The starting design was a nanobody modelled against a cysteine-rich secretory protein family protein from Fibrobacter, possibly a single domain of it. It sat with CDR1 and CDR2 against a largely helical face of the target, and its framework reached a neighbouring strand and loop. Every structure and outcome described here was computed, and none was measured.

Target sequence: MEPLTLAPEEKQTCTDKQAGDDLAENKAHGHFGACGEGAQNSGPNFNTSWRKTAIEVSDAYLKMMWEDEKALVTSGERDPNKDEDYSYIGHYLNMKGNYKTVACGITLSEDGKKGWFNVNFFRK

Starting nanobody: EVQLVESGGGLVQAGESLRLSCAASGSSLRLYFMGWYRQPPGKQREGVAAILGRDTTDYAESVKGRFAISKANAKNTVYLQMNSLRPEDTAVYYCKVQNDYGEYWGQGTQVTVSS

Structure prediction before any mutation:
Amino acid sequence: MEPLTLAPEEKQTCTDKQAGDDLAENKAHGHFGACGEGAQNSGPNFNTSWRKTAIEVSDAYLKMMWEDEKALVTSGERDPNKDEDYSYIGHYLNMKGNYKTVACGITLSEDGKKGWFNVNFFRK
Amino acid sequence: EVQLVESGGGLVQAGESLRLSCAASGSSLRLYFMGWYRQPPGKQREGVAAILGRDTTDYAESVKGRFAISKANAKNTVYLQMNSLRPEDTAVYYCKVQNDYGEYWGQGTQVTVSS
Repeated sequence: MEPLTLAPEEKQTCTDKQAGDDLAENKAHGHFGACGEGAQNSGPNFNTSWRKTAIEVSDAYLKMMWEDEKALVTSGERDPNKDEDYSYIGHYLNMKGNYKTVACGITLSEDGKKGWFNVNFFRK
Repeated sequence: EVQLVESGGGLVQAGESLRLSCAASGSSLRLYFMGWYRQPPGKQREGVAAILGRDTTDYAESVKGRFAISKANAKNTVYLQMNSLRPEDTAVYYCKVQNDYGEYWGQGTQVTVSS
């Protein structure tokens, strides 16, 4: 498995806009596919009212997505080959999958109290 | 749905310690946020301490170094260790958690610190 690299700038810009659109409609994955992504991890409505930055909060959530969901797979509790288990381990599977590039989009609400991040995975 | 049960509040003298507990039960217990807020008399509710994701902590400046947040994942329980309490820490303390579907609040537990 090769490491992910950053997608081109237009994909980054598209992913930022997509996060803003999803926040405005309050709908996770609400614009999935808009940037040509094959998969998406999303952190809707994350809390920004603390001394941590939006990037630090999104990183903390992403670490949980990876580590906790990986543990469900390695323990045998969830099966990566069963479609019904995707809702439990899909963030981990997207991060582990055969994607080549990634774009990250982050936006804040107008009052600054919450945020939204999308991580789009691309095969090119 | 998540239900929260807070405990550990009470009346103490300045300089003493208390430990608050908040146990979460119900469904959808993948909790991305577990934290404590407080509402001092006559004031708005304010953030105190939180765990973001697995182990990233954040604290209000006024409690940093005196309060410590921790959790026991096997029990879906978050704790707030409050040391060196001051009269200005007097408040109703509320537990808040977040999962994929929304946020949930406890009913509150009173902490009173006498001088």

Residues are numbered sequentially along each chain, without any antibody scheme. In CDR1, R30 formed a salt bridge with the target's E69, while Y32 rested against the target's Y61 and M64. CDR2 stretched from the target's W50, R51 and K52 to its acidic pair, E67 and D68. The framework's Y37 hydrogen-bonded to the target's N47 and leaned on its W50. All replacements below were made in the nanobody.

Trial 1 was R54G, at a CDR2 arginine that lay against the target's M64 and formed salt bridges with its E67 and D68. The variant scored below the starting design and could not be placed reliably on the target. Glycine gives up both the charge and the long side chain, and loosens the loop, any of which might have mattered.

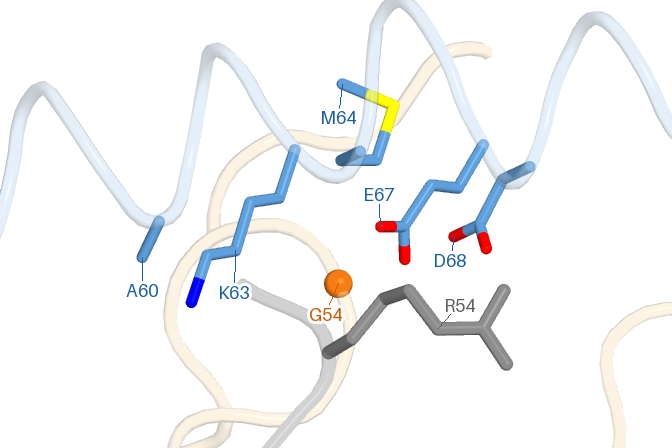
R54G near the target's M64, E67 and D68, with the old side chain in gray, the new residue in orange and the target's residues in blue. These views use one predicted model apiece and draw its polar contacts as dashes; the discussion ignores those that don't recur across predictions.

Trial 2 combined F33L, L52V, D58Y and Y59E. F33 had touched the target's N47, L52 its K52 and Y59, faintly, its R51; D58 had lain along the target's W50 to K52 and paired with R51. The set was predicted to be damaging, and its pose was uncertain. Losing the salt bridge to R51 is one plausible cause, though the replacements cannot be separated.

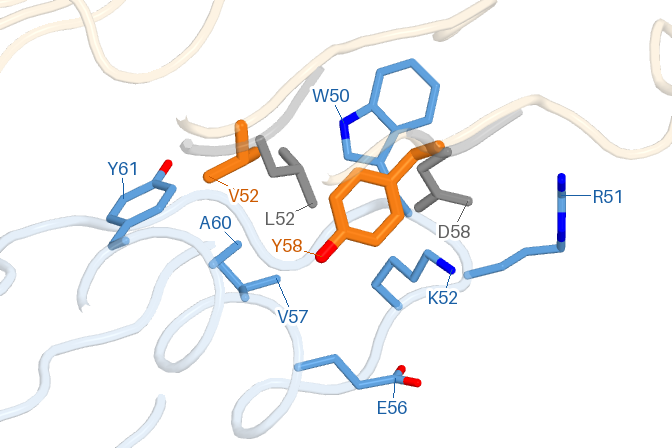
D58Y and L52V laid onto the earlier pose, near the target's W50, R51 and K52.

Trial 3, R54N, exchanged the arginine that bridged to the target's E67 and D68 for a short amide. It scored far below the starting design, with no dependable binding mode. Asparagine can form hydrogen bonds, but presumably lacked the reach and charge to engage that acidic pair.

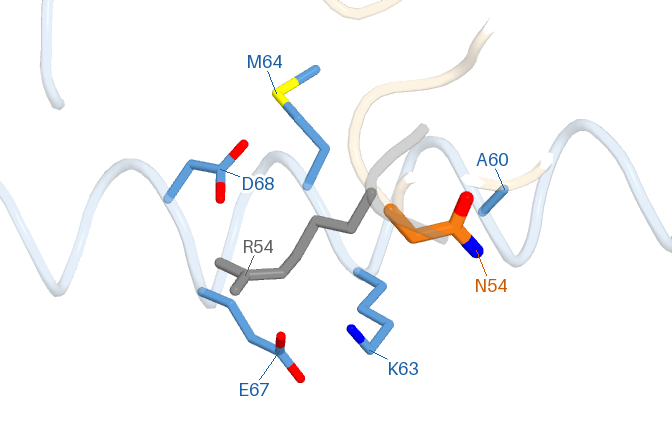
R54N beside the target's M64, E67 and D68.

Trial 4 brought together R30Y, G53L, R54K and T56P. R30 had bonded to the target's E69 and the backbone of its Y88, and R54 to its acidic pair; G53 had skimmed the target's A60, Y61 and M64, and T56 had touched A60. This variant scored below the starting design and found no settled position. Lysine kept the charge, but a bulkier residue and a proline in the same short loop may have distorted CDR2.

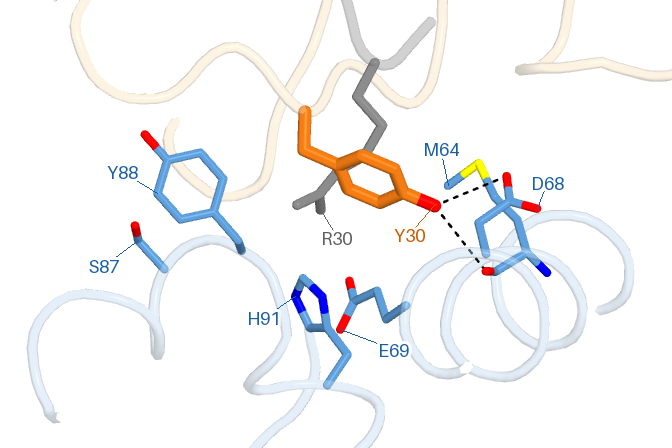
R30Y, one replacement of this trial, near the target's E69, S87 and Y88.

Trial 5 made R30Y alone, removing the salt bridge to the target's E69 and the hydrogen bond to its Y88 backbone. It was predicted to be advantageous and became the best design so far. The tyrosine lay against the target's S87 and Y88, and its backbone hydrogen-bonded to S87. The interface also shifted: the nanobody's L29 reached the target's S87, and its D55 paired with the target's K63 while coming close to the like-charged D68. Contacts from Y32, F33 and D58 to the target's Y61, N47 and K52, respectively, were lost. An aromatic ring probably suited this patch better than a flexible charged chain, and the previous trial's setback evidently involved its CDR2 replacements.

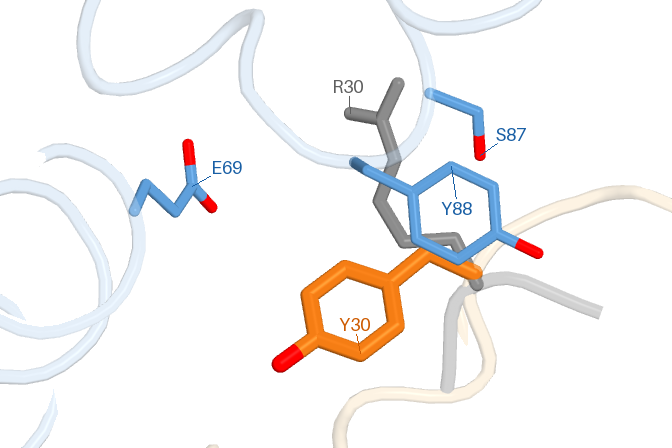
R30Y with the old binder laid onto the new pose, beside the target's E69, S87 and Y88.

Trial 6 added L29G, F33V, A50V and G102D. L29 had rested on the target's S87, F33 had only brushed its W50 and Y61, A50 had touched W50, and G102 in CDR3 had no lasting contact. The variant scored far above its parent, and all four were carried forward in the new best design so far. G29 only grazed the target and V50 kept the contact with W50, while V33 and D102 made no consistent contact. The gains appeared in CDR1, where the S28 backbone bonded to the target's S87 and Y30 extended onto its E69 and L72; the nanobody's E103 lost touch with the target's N45. Glycine may have let CDR1 settle closer, but no single replacement can take the credit.

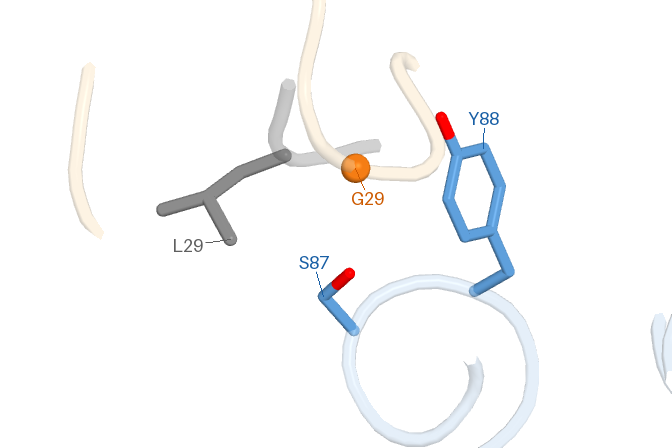
L29G next to the target's S87 and Y88.

Trial 7 tried R54N in this new setting, where the arginine lay along the target's D68 and A71 and bonded to D68 through its own backbone. The replacement was predicted to be severely damaging and left the pose unresolved. Asparagine could in principle make the same backbone bond, so the arginine's length or charge was probably what counted.

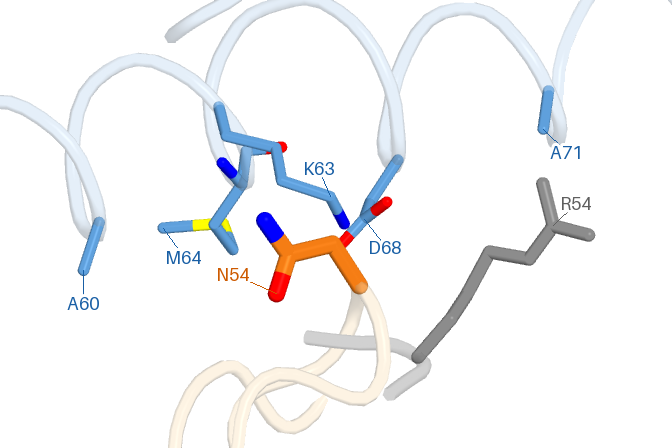
R54N laid onto the earlier pose, near the target's D68 and A71.

Trial 8, L52A, trimmed a CDR2 leucine that by now nestled against the target's A60, Y61 and M64. It scored far below the best design so far, and no trustworthy complex emerged. Those helical residues offer a hydrophobic surface that a lone methyl group probably could not cover.

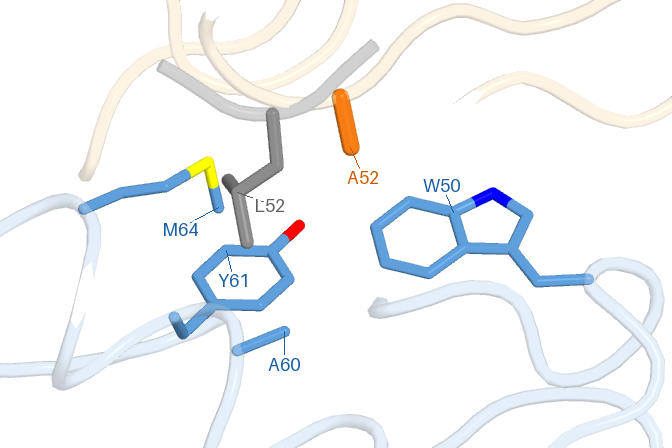
L52A facing the target's A60, Y61 and M64.

Trial 9 was G29Y, at the glycine that lightly touched the target's S87 and Y88. This was predicted to be damaging, although the tyrosine did make contact with S87, as leucine once had. The contacts do not explain the drop; the loop may simply have favored glycine's backbone freedom.

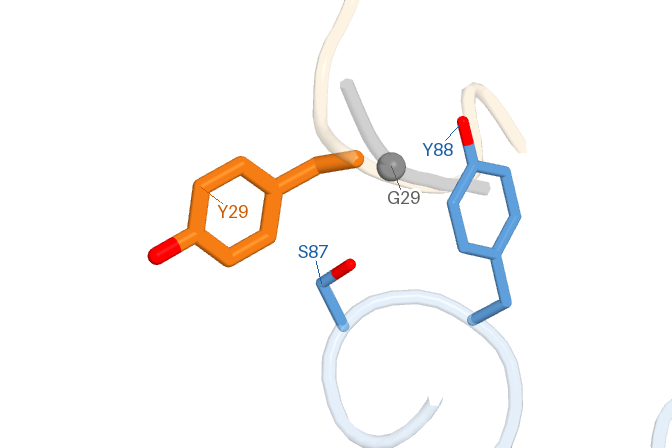
G29Y beside the target's S87 and Y88.

Trial 10 combined Y30N, Y32K, D55Y and D58T. Y30 had covered the target's E69, L72 and Y88, and Y32 its M64 and H91; D55 had paired with the target's K63, and D58 had leaned on its W50. The result fell far below the best design so far, with no reliable placement. Stripping both aromatic rings from CDR1 along with a salt bridge probably removed too much, though their shares are unknown.

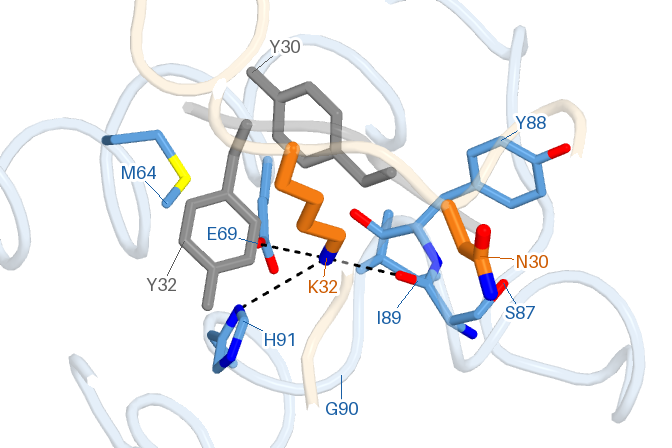
Y32K and Y30N near the target's M64, E69, Y88 and H91.

Trial 11, D100N, neutralized a CDR3 aspartate that hydrogen-bonded to the target's H29 and H91. Despite the near-identical shape, it was predicted to be strongly damaging. The asparagine held H91 but lost the bond to H29. The nanobody's V33 gained contact with the target's Y61, but Y30 left the target's L72 and D55 parted from its K63. A carboxylate accepts hydrogen bonds on both oxygens, which likely suited the two histidines better than an amide did.

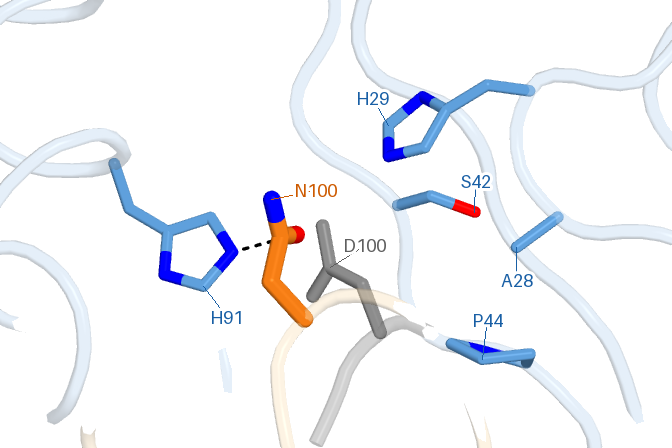
D100N by the target's H29 and H91.

Trial 12 made Y32F, V50A, D100E and Y101I. Y32 had lain against the target's M64 and H91, V50 against its W50 and Y101 against its H29, while D100 bonded to both histidines. The variant scored below the best design so far. F32 and A50 kept the same partners, and E100 held both histidines and added a bond to the target's S42 backbone. However, I101 only grazed the target's A28 and H29, and CDR1 lost its S28 bond to S87 and its Y30 contact with L72. Losing the ring at 101 or lengthening the acid could have nudged the nanobody out of place.

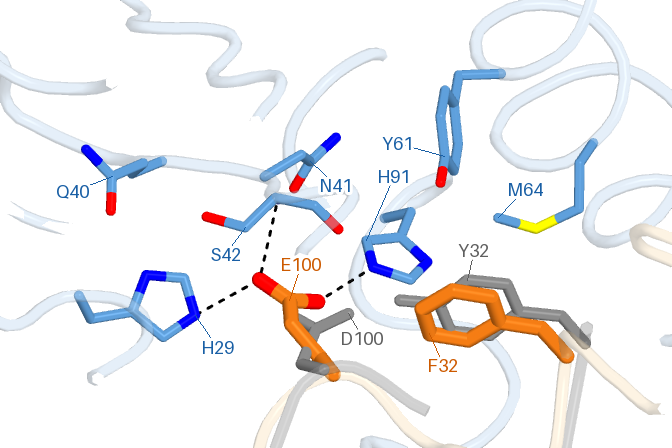
D100E and Y32F among the target's H29, S42, M64 and H91.

Trial 13 was L52M, a hydrophobic swap at the leucine touching the target's A60, Y61 and M64. It scored far below the best design so far. Methionine retained Y61 and M64 but missed A60; the nanobody's Y101 picked up the target's A28, while its S28 lost the bond to S87. Taken with the alanine result, this suggests that the patch needed leucine's size and branched shape as well as its hydrophobicity.

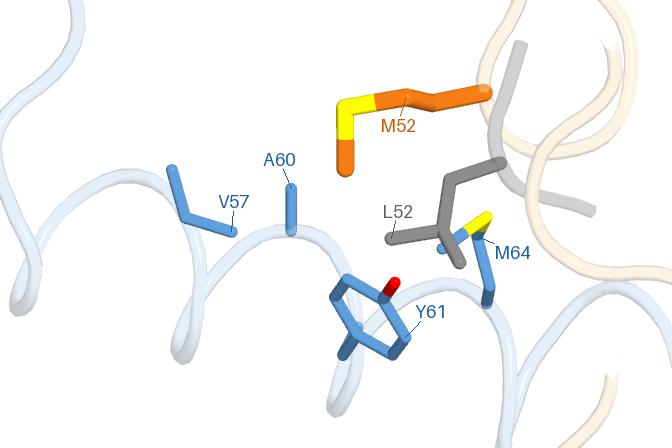
L52M against the target's A60, Y61 and M64.

Trial 14 joined S27D, V50I, L52K and D55G. S27 had skimmed the target's Y88, V50 had touched its W50, L52 had covered its hydrophobic patch and D55 had paired with its K63. The combination was predicted to be very damaging, and its pose was indeterminate. A charge on the hydrophobic patch and a lost salt bridge are both likely contributors.

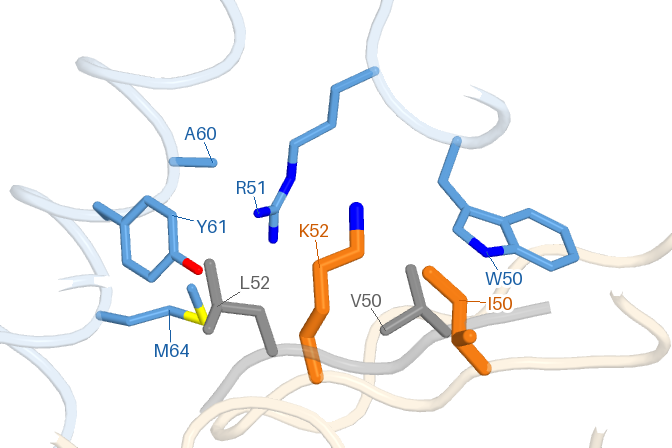
L52K and V50I near the target's W50, A60, Y61 and M64.

Trial 15 comprised G53K, D58T, Y59E and Y101L. G53 had just reached the target's M64 and D68, and Y59 its S49 and W50; D58 had rested on W50 and Y101 on the target's H29. It scored far below the best design so far and could not be positioned with confidence. Lysine may have crowded the helix where glycine had sat, but that remains a guess among several changes.

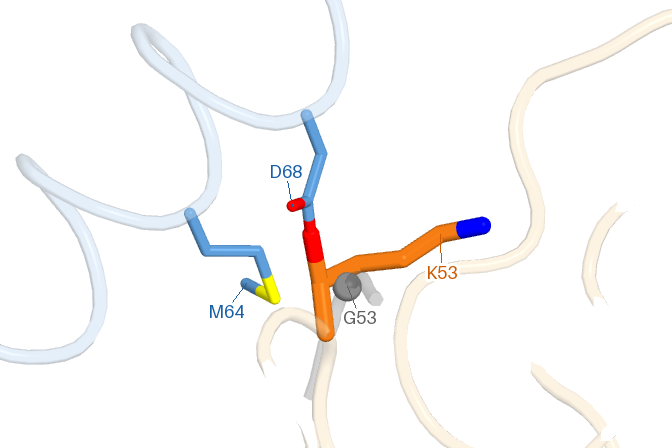
G53K close to the target's M64 and D68.

Trial 16, D55L, replaced the aspartate that paired with the target's K63 but also sat near its like-charged D68. The prediction was of heavy damage. Leucine made only a glancing contact with D68, and although the nanobody's Y32 and V33 reached the target's Y61, its Y30 slipped off L72. The salt bridge was apparently worth more than relief from the nearby repulsion.

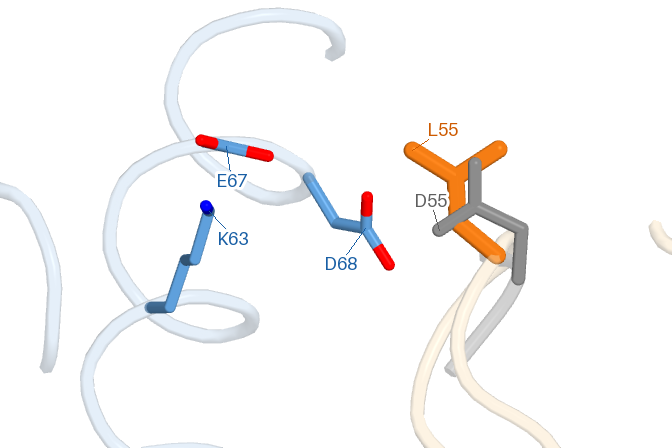
D55L near the target's K63, E67 and D68.

Trial 17 was Y101R, at the CDR3 tyrosine resting on the target's H29. It scored far below the best design so far. The arginine scarcely met the target's A28 and H29, and the nanobody's S28, Q98 and D100 lost their hydrogen bonds to the target's S87, P44 and H91, respectively. New contacts arose from Y32 to the target's P44 and from the framework to its S49 and W50. The ring against H29 had probably steadied CDR3, in keeping with the poor contact made by isoleucine.

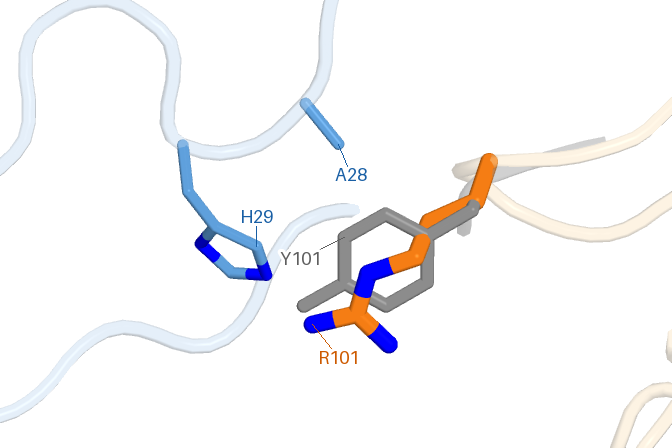
Y101R beside the target's A28 and H29.

Trial 18 combined G53Y, R54Y, D58E and D100E. G53 and R54 had faced the target's helix around D68, D58 had touched its W50, and D100 had bonded to its H29 and H91. The set was predicted to be highly damaging and gave no credible pose. Adjacent tyrosines may have overfilled the tip of CDR2, and the arginine was gone as well.

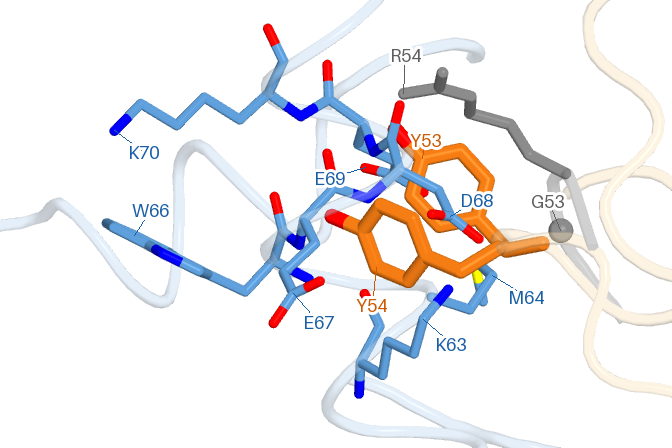
R54Y and G53Y laid onto the earlier pose, near the target's M64, E67 and D68.

Trial 19, R54H, put a ring in place of the arginine lying along the target's D68 and A71. It scored far below the best design so far, with its placement in doubt. Histidine is shorter and mostly neutral, so like glycine and asparagine it presumably could not supply a long, positive side chain beside this acidic stretch.

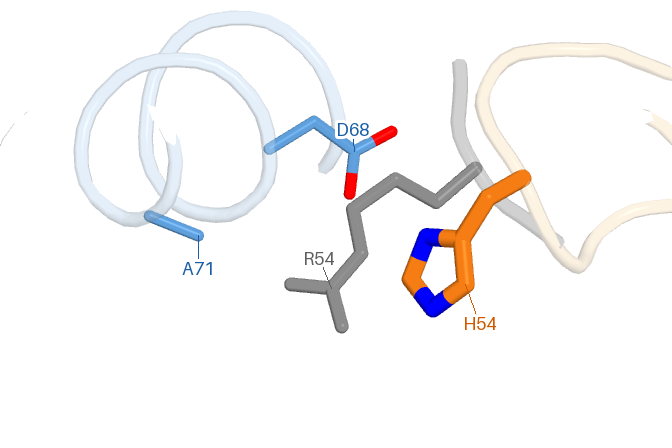
R54H next to the target's D68 and A71.

The overall best was the design from trial 6, carrying L29G, R30Y, F33V, A50V and G102D. It scored far above the starting design, although its predicted interface was only moderately confident.

Final nanobody: EVQLVESGGGLVQAGESLRLSCAASGSSGYLYVMGWYRQPPGKQREGVAVILGRDTTDYAESVKGRFAISKANAKNTVYLQMNSLRPEDTAVYYCKVQNDYDEYWGQGTQVTVSS

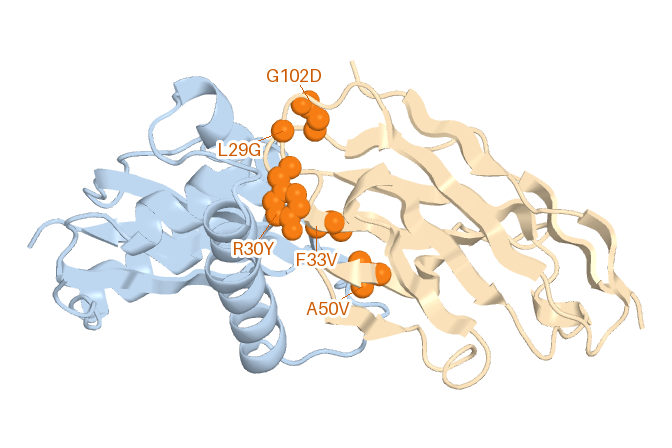
The whole final complex, with the target in pale blue, the nanobody in pale orange and the side chains that differ from the start as orange spheres.

For this target, the predictions favor a tyrosine at nanobody position 30 against the target's E69, L72 and Y88, with the CDR1 backbone bonded to S87. Beside it, glycine at 29 did better than tyrosine, and the best design kept an aromatic ring at 32 over the target's M64 and H91. In CDR2 they favor leucine at 52 on the target's A60, Y61 and M64, arginine at 54 along its D68 and A71, and aspartate at 55 facing its K63. In CDR3 they favor an acid at 100 for the target's H29 and H91, and tyrosine at 101 against H29. The modelled interface was completed by V50 and D58 on the target's W50, and by hydrogen bonds from Q98 to its P44 backbone and Q44 to its K113, none of them tested alone.

The predictions argue against shrinking or unbranching L52, removing the charge at 54, 55 or 100, or giving up the ring at 101. Bulky residues at 53 also fared poorly, though only in company with other replacements. An added contact at one position was no guarantee of better predicted binding, especially when CDR1 lost part of its hold on the target's S87 or L72.